Nanobody variants against the addiction module antitoxin RelB

The target is the addiction module antitoxin RelB from the Patescibacteria group: MEIFLSLGADRQLKKLPAVMYKLILTEIQKLEYSPYPLGAKKLESREGWRIRAGDYRILYTIDKNKKEVTILSVKHRKDAYRYQ

The starting nanobody, numbered sequentially along its chain, is: DVQLVESGGGLVQPGGSLRLSCAASGFVDSIDLMGWFRQAPGKEREFIGAIDVDSGEIFYAVSEKGRFTISRDNSKNTLYLQMNSLRPEDTAVYYCAALAYSESRNEMKLYWGQGTLVTVSS

The predicted pose of the binder on its target:
């Protein structure tokens, strides 16, 4: 599968400390060959999935026909919970 | 869109050194991040390190600290991986990766090179 990031997710990634970069990139690249890893959860209120990378949540969607994964957002766990 | 071409792989003795190169072409001004991964036979692809192109900050996987050095030649859009004190465990296909703009999707995409084989054997 190919990995895409929305422009919003890219901006969120660029704001992270360097140590979080490596953790998040490691988890994102795994989605290329394992788009439903252990710990992936389907979102209840919208289309997509979420995984964890340390204290961050990565939201993504999968298009099986195009073999594409799109990263929608990268947010700290407390910010993702605080979102109504 | 970008294209990535790795070079510099080969056969090397334990304790030896190699320098891998990754030349980027195409829409290289759109590159946010460049990095190295490797994949040994039968194993998952493993992160080595990366450079944030805008800030110049370089970061490494903990396991590779001290033996591998990443550098970038901005004038040639070329990323390097200097590998020292090589061990048989370092035998793998080494991949260059870049996060850059995809024109067809109007989004960022994780691009990969074809890989270059490094074999460390006595």
């Amino acid at each position: 599968m190919e990995i895409f990031l929305s422009l919003g997710a890219d901006r969120q990634l660029k704001k992270l400390p360097a140590v979080m970069y490596k953790l998040i990139l490691t988890e994102i690249q795994k989605l290329e060959y394992s788009p439903y890893p252990l710990g992936a959860k389907k979102l209840e209120s919208r289309e997509g999935w979420r995984i964890r990378a340390g204290d961050y949540r990565i939201l993504y969607t999968i298009d099986k026909n195009k073999k594409e994964v799109t990263i929608l957002s990268v947010k700290h766990r407390k910010d993702a919970y605080r979102y109504q | 869109d970008v294209q990535l071409v790795e070079s510099g792989g080969g056969l090397v003795q334990p304790g030896g050194s190699l320098r891998l190169s990754c030349a980027a072409s195409g829409f290289v001004d759109s590159i946010d991040l460049m990095g190295w991964f490797r994949q040994a036979p039968g194993k998952e692809r493993e992160f080595i390190g990366a450079i944030d192109v805008d800030s110049g900050e370089i970061f490494y996987a903990v396991s590779e600290k001290g033996r591998f050095t990443i550098s970038r030649d901005n004038s040639k859009n070329t990323l390097y991986l200097q590998m020292n004190s090589l061990r048989p465990e370092d035998t793998a296909v080494y991949y260059c990766a870049a996060l850059a703009y995809s024109e067809s999707r109007n989004e960022m995409k994780l691009y990969w090179g074809q890989g270059t084989l490094v074999t460390v054997s006595s």

All structures and binding changes described here are computed predictions, not experimental observations.

The first design makes two substitutions in the binder's CDR3, R105E and E107P, and predicted affinity falls sharply. In the starting nanobody, R105 lies against target F4, forms a salt bridge with E68 and hydrogen-bonds to T70, while binder E107 rests on target S6. The variant cannot be placed reliably on the target. A glutamate might repel E68 and a proline might distort the loop, but their effects cannot be separated. The starting nanobody remains the current lead.

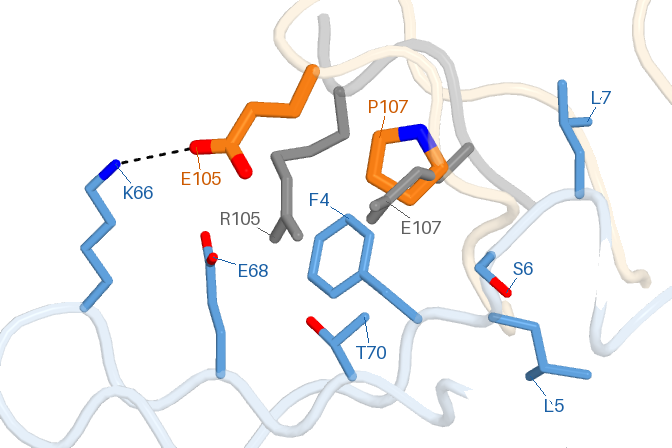
R105E and E107P near target F4, L5, S6, L7, K66, E68 and T70, with old side chains gray, new ones orange and target residues blue. Here and below, any dashes link polar atoms that lie close in one sampled model; a bond that most other predictions lack is treated as absent in the text.

The next design pairs K109R with L110F, also in CDR3, and is a much poorer predicted binder. In the current lead, K109 lies across target E2 and F4 and forms a salt bridge with E2. Binder L110 makes a backbone hydrogen bond with target I3 and sits against I3 and Q29. Larger side chains may fit badly along this target strand, but again there is no dependable model of the complex to inspect.

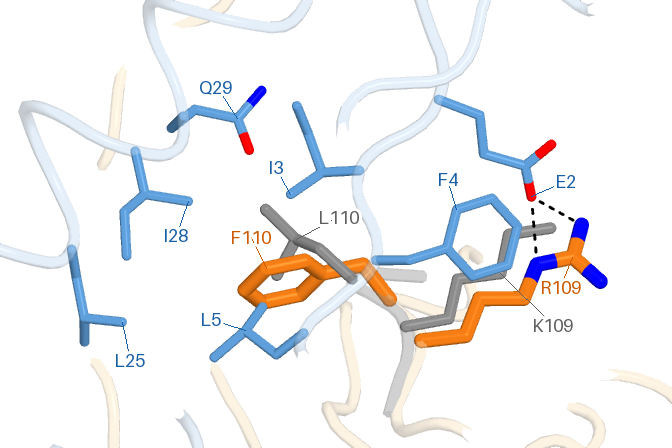
K109R and L110F with target E2, I3, F4, L5, L25, I28 and Q29.

D52F, in CDR2, is predicted to strengthen binding greatly. The aspartate contacts target Y21 and hydrogen-bonds to it, whereas the phenylalanine keeps only the packing. Elsewhere, target L25 exchanges binder L33 for F37, binder F59 leaves Y21, and binder D54 loses its salt bridge with target K14. Since the gain comes despite lost polar interactions, this helical surface probably suits a nonpolar group better than a carboxylate, which is costly to shield from water. This design becomes the current lead.

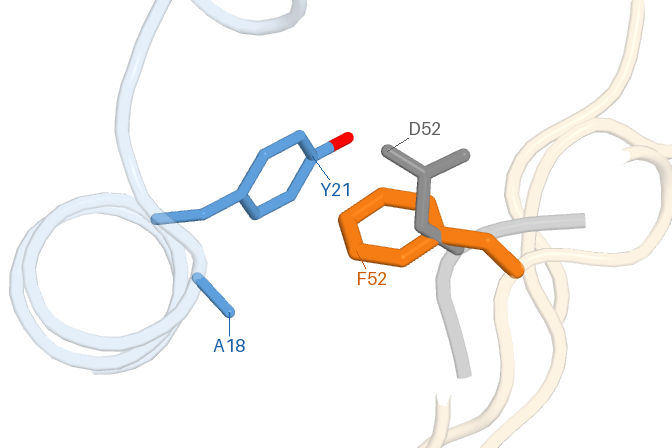
D52F beside target A18 and Y21.

With L110D in CDR3, the predicted effect is strongly negative. The nanobody adopts a different pose: instead of pairing with target I3, the new aspartate lies against target P17 and A18 and hydrogen-bonds to the backbone of A18 and V19. A charge is probably hard to accommodate beside the nonpolar I3, which would disfavor the original arrangement.

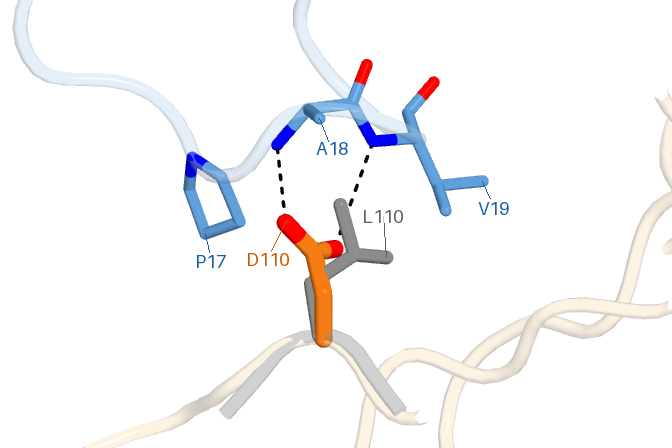
L110D with target P17, A18 and V19, the old binder superposed on the new pose.

Another CDR3 substitution, L99R, makes predicted affinity fall steeply. The leucine contacts target L5. The arginine keeps that contact, reaches target K14, forms a salt bridge with D10 and hydrogen-bonds to Y21. These look favorable and do not explain the result. The bulky guanidinium group may be awkward to fit, as other contacts shift too, with binder F37 leaving target L25 and binder L110 leaving target Q29.

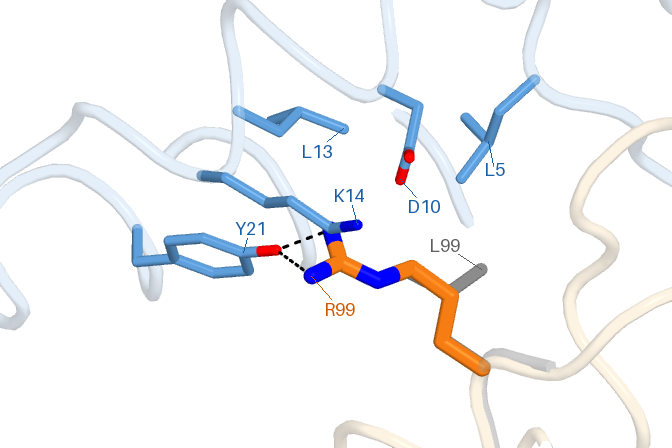
L99R among target L5, D10, L13, K14 and Y21.

The design with E107M, in CDR3, is a better predicted binder. Where the glutamate rests only on target S6, the methionine spreads over F4, L5, S6 and T70. A flexible, nonpolar side chain seems well suited to covering this face of the target's strands. Binder R105 loses its hydrogen bond to T70, while the backbone of binder Y60 gains one to target K22. E107M joins D52F in the current lead.

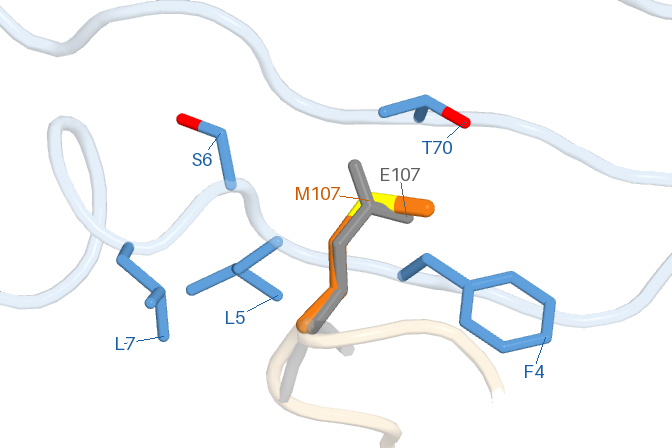
E107M with target F4, L5, S6, L7 and T70.

L99D is predicted to weaken binding severely. In the current lead, L99 only grazes target L5, D10 and Y21. The aspartate puts a negative charge close to D10, which already has binder D32 nearby, so repulsion is the likely cause. New packing of binder D32 against target K14 and binder L110 against target L25 does not make up for it.

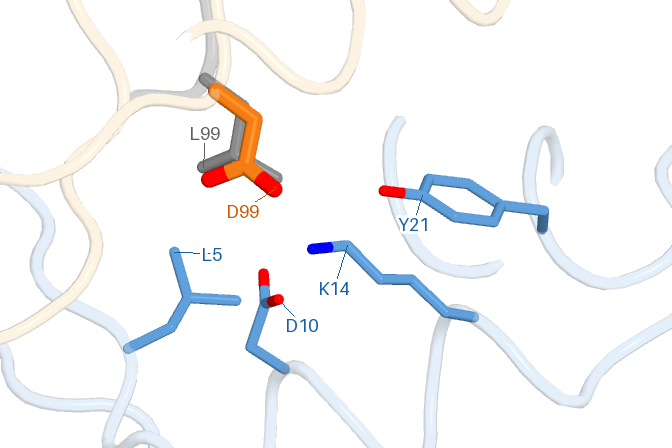
L99D near target L5, D10, K14 and Y21.

When N106Y and M107W are made together in CDR3, predicted affinity falls a long way. Binder residue 106 has only marginal contact with target L7, as either asparagine or tyrosine. The tryptophan at 107 still meets target L5, S6 and T70 but loses F4. Its rigid ring may follow the surface less well than methionine does, though the tyrosine could also contribute to the loss.

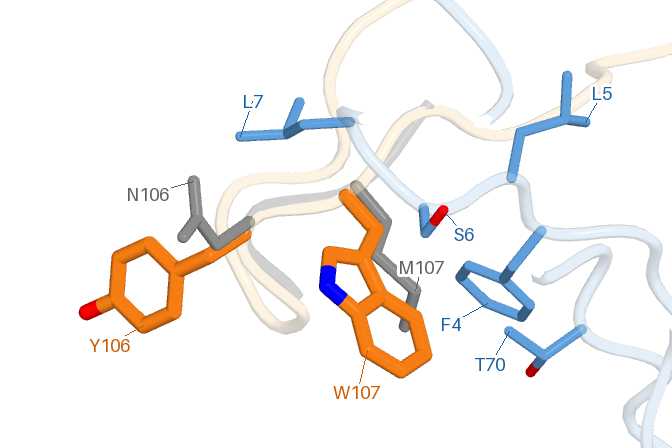
N106Y and M107W with target F4, L5, S6, L7 and T70.

E57Q, in CDR2, leaves predicted affinity essentially unchanged. The glutamate just brushes target A18 and the glutamine has no persistent partner, while binder F59 regains contact with target Y21. The charge at this peripheral position appears to matter little, and the substitution is not kept.

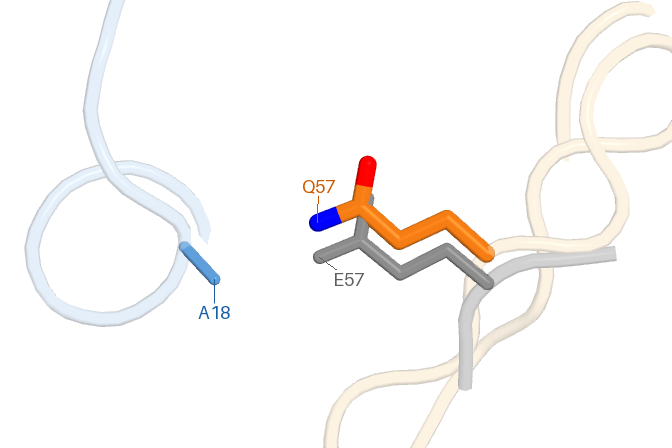
E57Q beside target A18.

For M34Q, in CDR1, the predicted effect is about neutral. Neither side chain is in stable contact with the target, which is consistent with so little change. The current lead keeps its methionine.

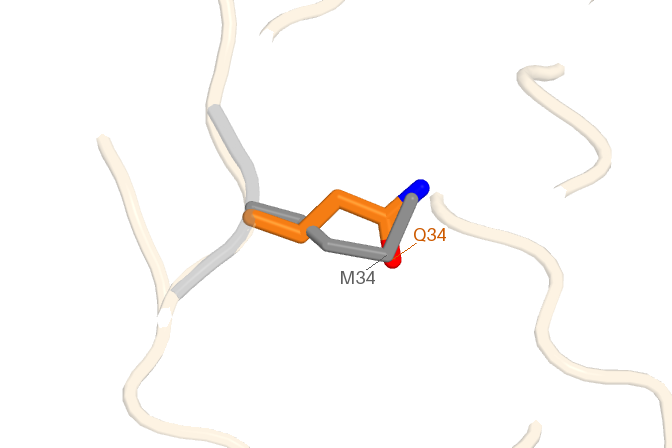
M34Q, with no target residue near enough to be drawn.

The next design combines S30N in CDR1 with L99K in CDR3, and predicted affinity rises. Binder residue 30 has no lasting target contact before or after. At 99, the leucine's glancing contacts give way to a salt bridge with target D10 and a hydrogen bond to Y21, although the like charge of target K14 is close. Binder M108 and L110 also gain packing against target L5.

The lysine is the more plausible contributor, but it is not tested alone. Arginine makes similar polar contacts in an earlier background and fares badly, so positive charge is not sufficient, and lysine's smaller tip may simply fit better. Both substitutions pass into the current lead.

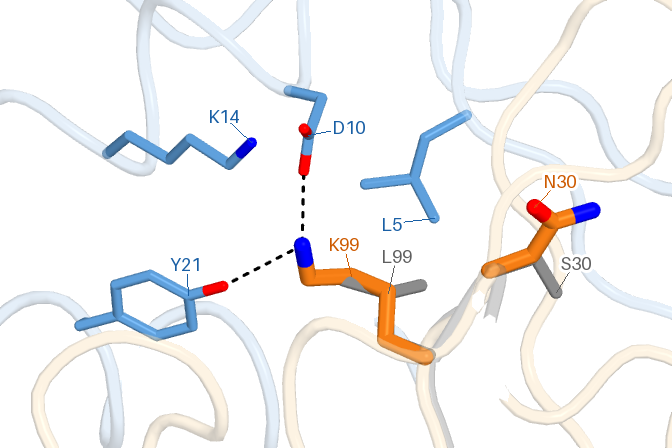
S30N and L99K with target L5, D10, K14 and Y21.

R105I together with L110I gives a poorer predicted binder. The isoleucine at 105 stays against target F4 but cannot form the salt bridge with E68. At 110, isoleucine preserves both the backbone hydrogen bond to target I3 and the packing against I3 and L5. Elsewhere, binder K109 loses its packing with target E2, and binder W112 trades its hydrogen bond to target E32 for simple contact. The missing salt bridge is a reasonable suspect, though this pair does not isolate it.

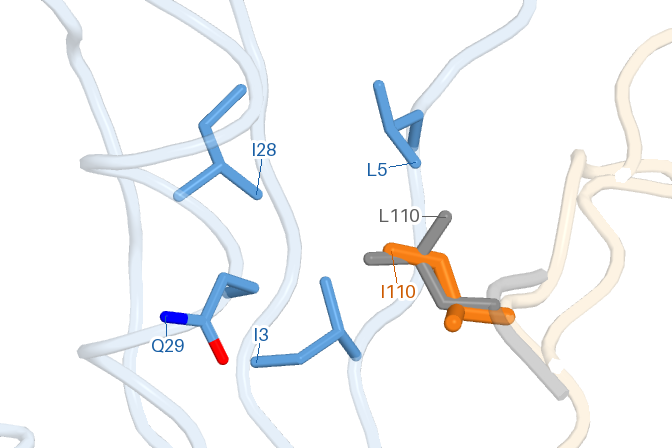
L110I with target I3, L5, I28 and Q29.

F52I, in CDR2, is predicted to leave binding much as it is. The phenylalanine lies against target Y21, whereas the isoleucine makes no consistent target contact. The ring therefore seems dispensable, which suggests that D52F helps mainly by replacing the aspartate with something nonpolar. The current lead retains F52.

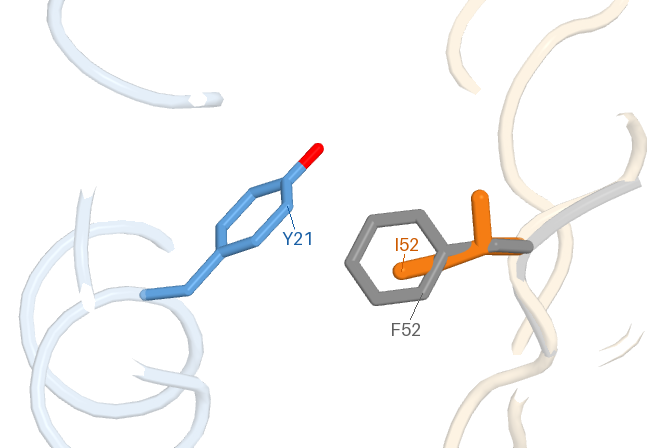
F52I beside target Y21.

Combining F52W in CDR2 with K109S in CDR3 has a large negative predicted effect. The tryptophan keeps contact with target Y21 and extends to K14. The serine still touches target F4 but loses both the packing and the salt bridge with E2. Losing E2 offers the simplest explanation, although a cost from the larger ring at 52 cannot be excluded.

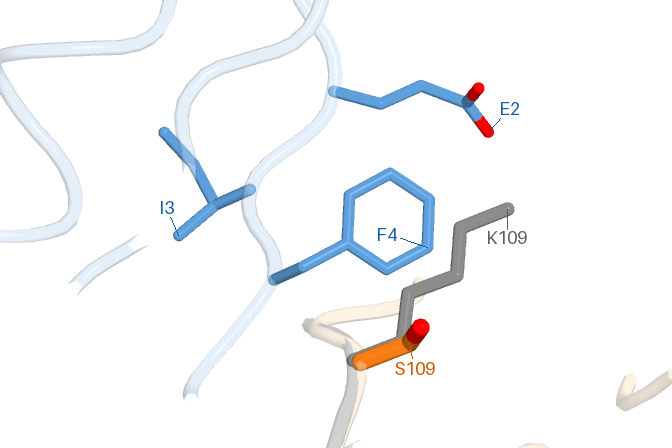
K109S with target E2, I3 and F4.

With R105L alone, predicted affinity falls. Like isoleucine, leucine maintains contact with target F4 and gives up the salt bridge with E68. With no accompanying substitution, this is better evidence that the arginine's charge is useful and that nonpolar contact with F4 does not replace it.

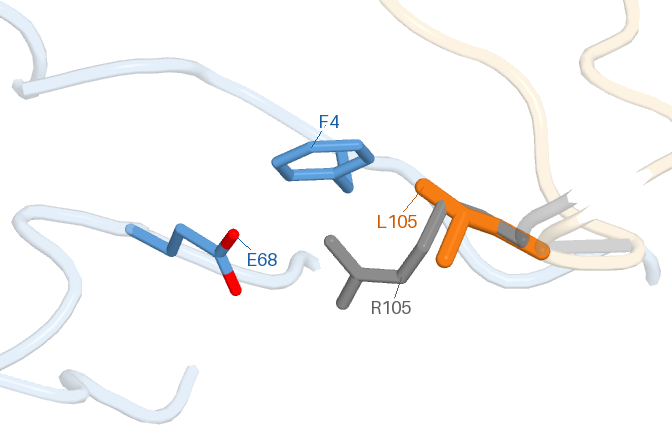
R105L near target F4 and E68.

The design carrying K99E and L110S in CDR3 is a far poorer predicted binder. In the current lead, K99 engages target D10 and Y21, while binder L110 pairs with the backbone of target I3 and lies against I3 and L5. The variant has no reliable placement, so its contacts are unknown. Repulsion from D10 and loss of nonpolar packing are both plausible, and would agree with the results for L99D and L110D.

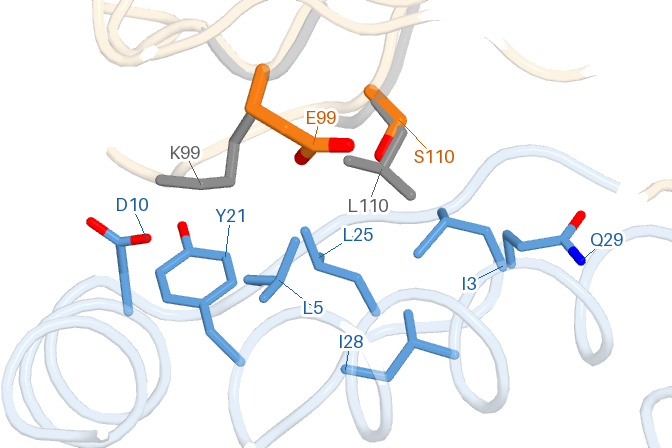
K99E and L110S superposed on the earlier design's pose, with target I3, L5, D10, Y21, L25, I28 and Q29.

The best design overall carries S30N, D52F, L99K and E107M, and is a much better predicted binder than the starting nanobody. Its sequence is: DVQLVESGGGLVQPGGSLRLSCAASGFVDNIDLMGWFRQAPGKEREFIGAIFVDSGEIFYAVSEKGRFTISRDNSKNTLYLQMNSLRPEDTAVYYCAAKAYSESRNMMKLYWGQGTLVTVSS

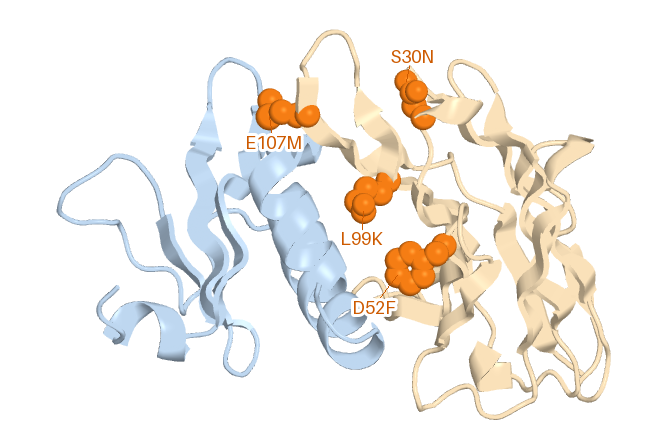
The whole final complex, with the target pale blue, the binder pale orange and the side chains that differ from the start as orange spheres.

The predictions favor a binder whose CDR3 runs along the target's N-terminal strand, with the backbones of binder M108 and L110 bonded to target L5 and I3. Along this stretch they prefer a flexible, nonpolar methionine at 107, covering target F4 through S6 and T70, and a leucine at 110. Around it they favor positive side chains that meet the target's acidic ones: binder K99 with target D10, R105 with E68, and K109 with E2. The support is most direct for R105, since both lysines are assessed only in paired substitutions.

Against target Y21, the predictions favor a nonpolar residue at binder position 52, where phenylalanine and isoleucine serve about equally. Binder framework residues F37, R45, F47 and W112 also meet the target's helix at K22, Q29 and E32, though their preferences are untested, and binder positions 34 and 57 tolerate glutamine. The models argue against aspartate at binder positions 52, 99 and 110, against arginine at 99, and against trading R105 for a purely nonpolar residue. Aromatic rings at 107 or 110 also look unpromising, with less certainty because each is tried alongside another substitution.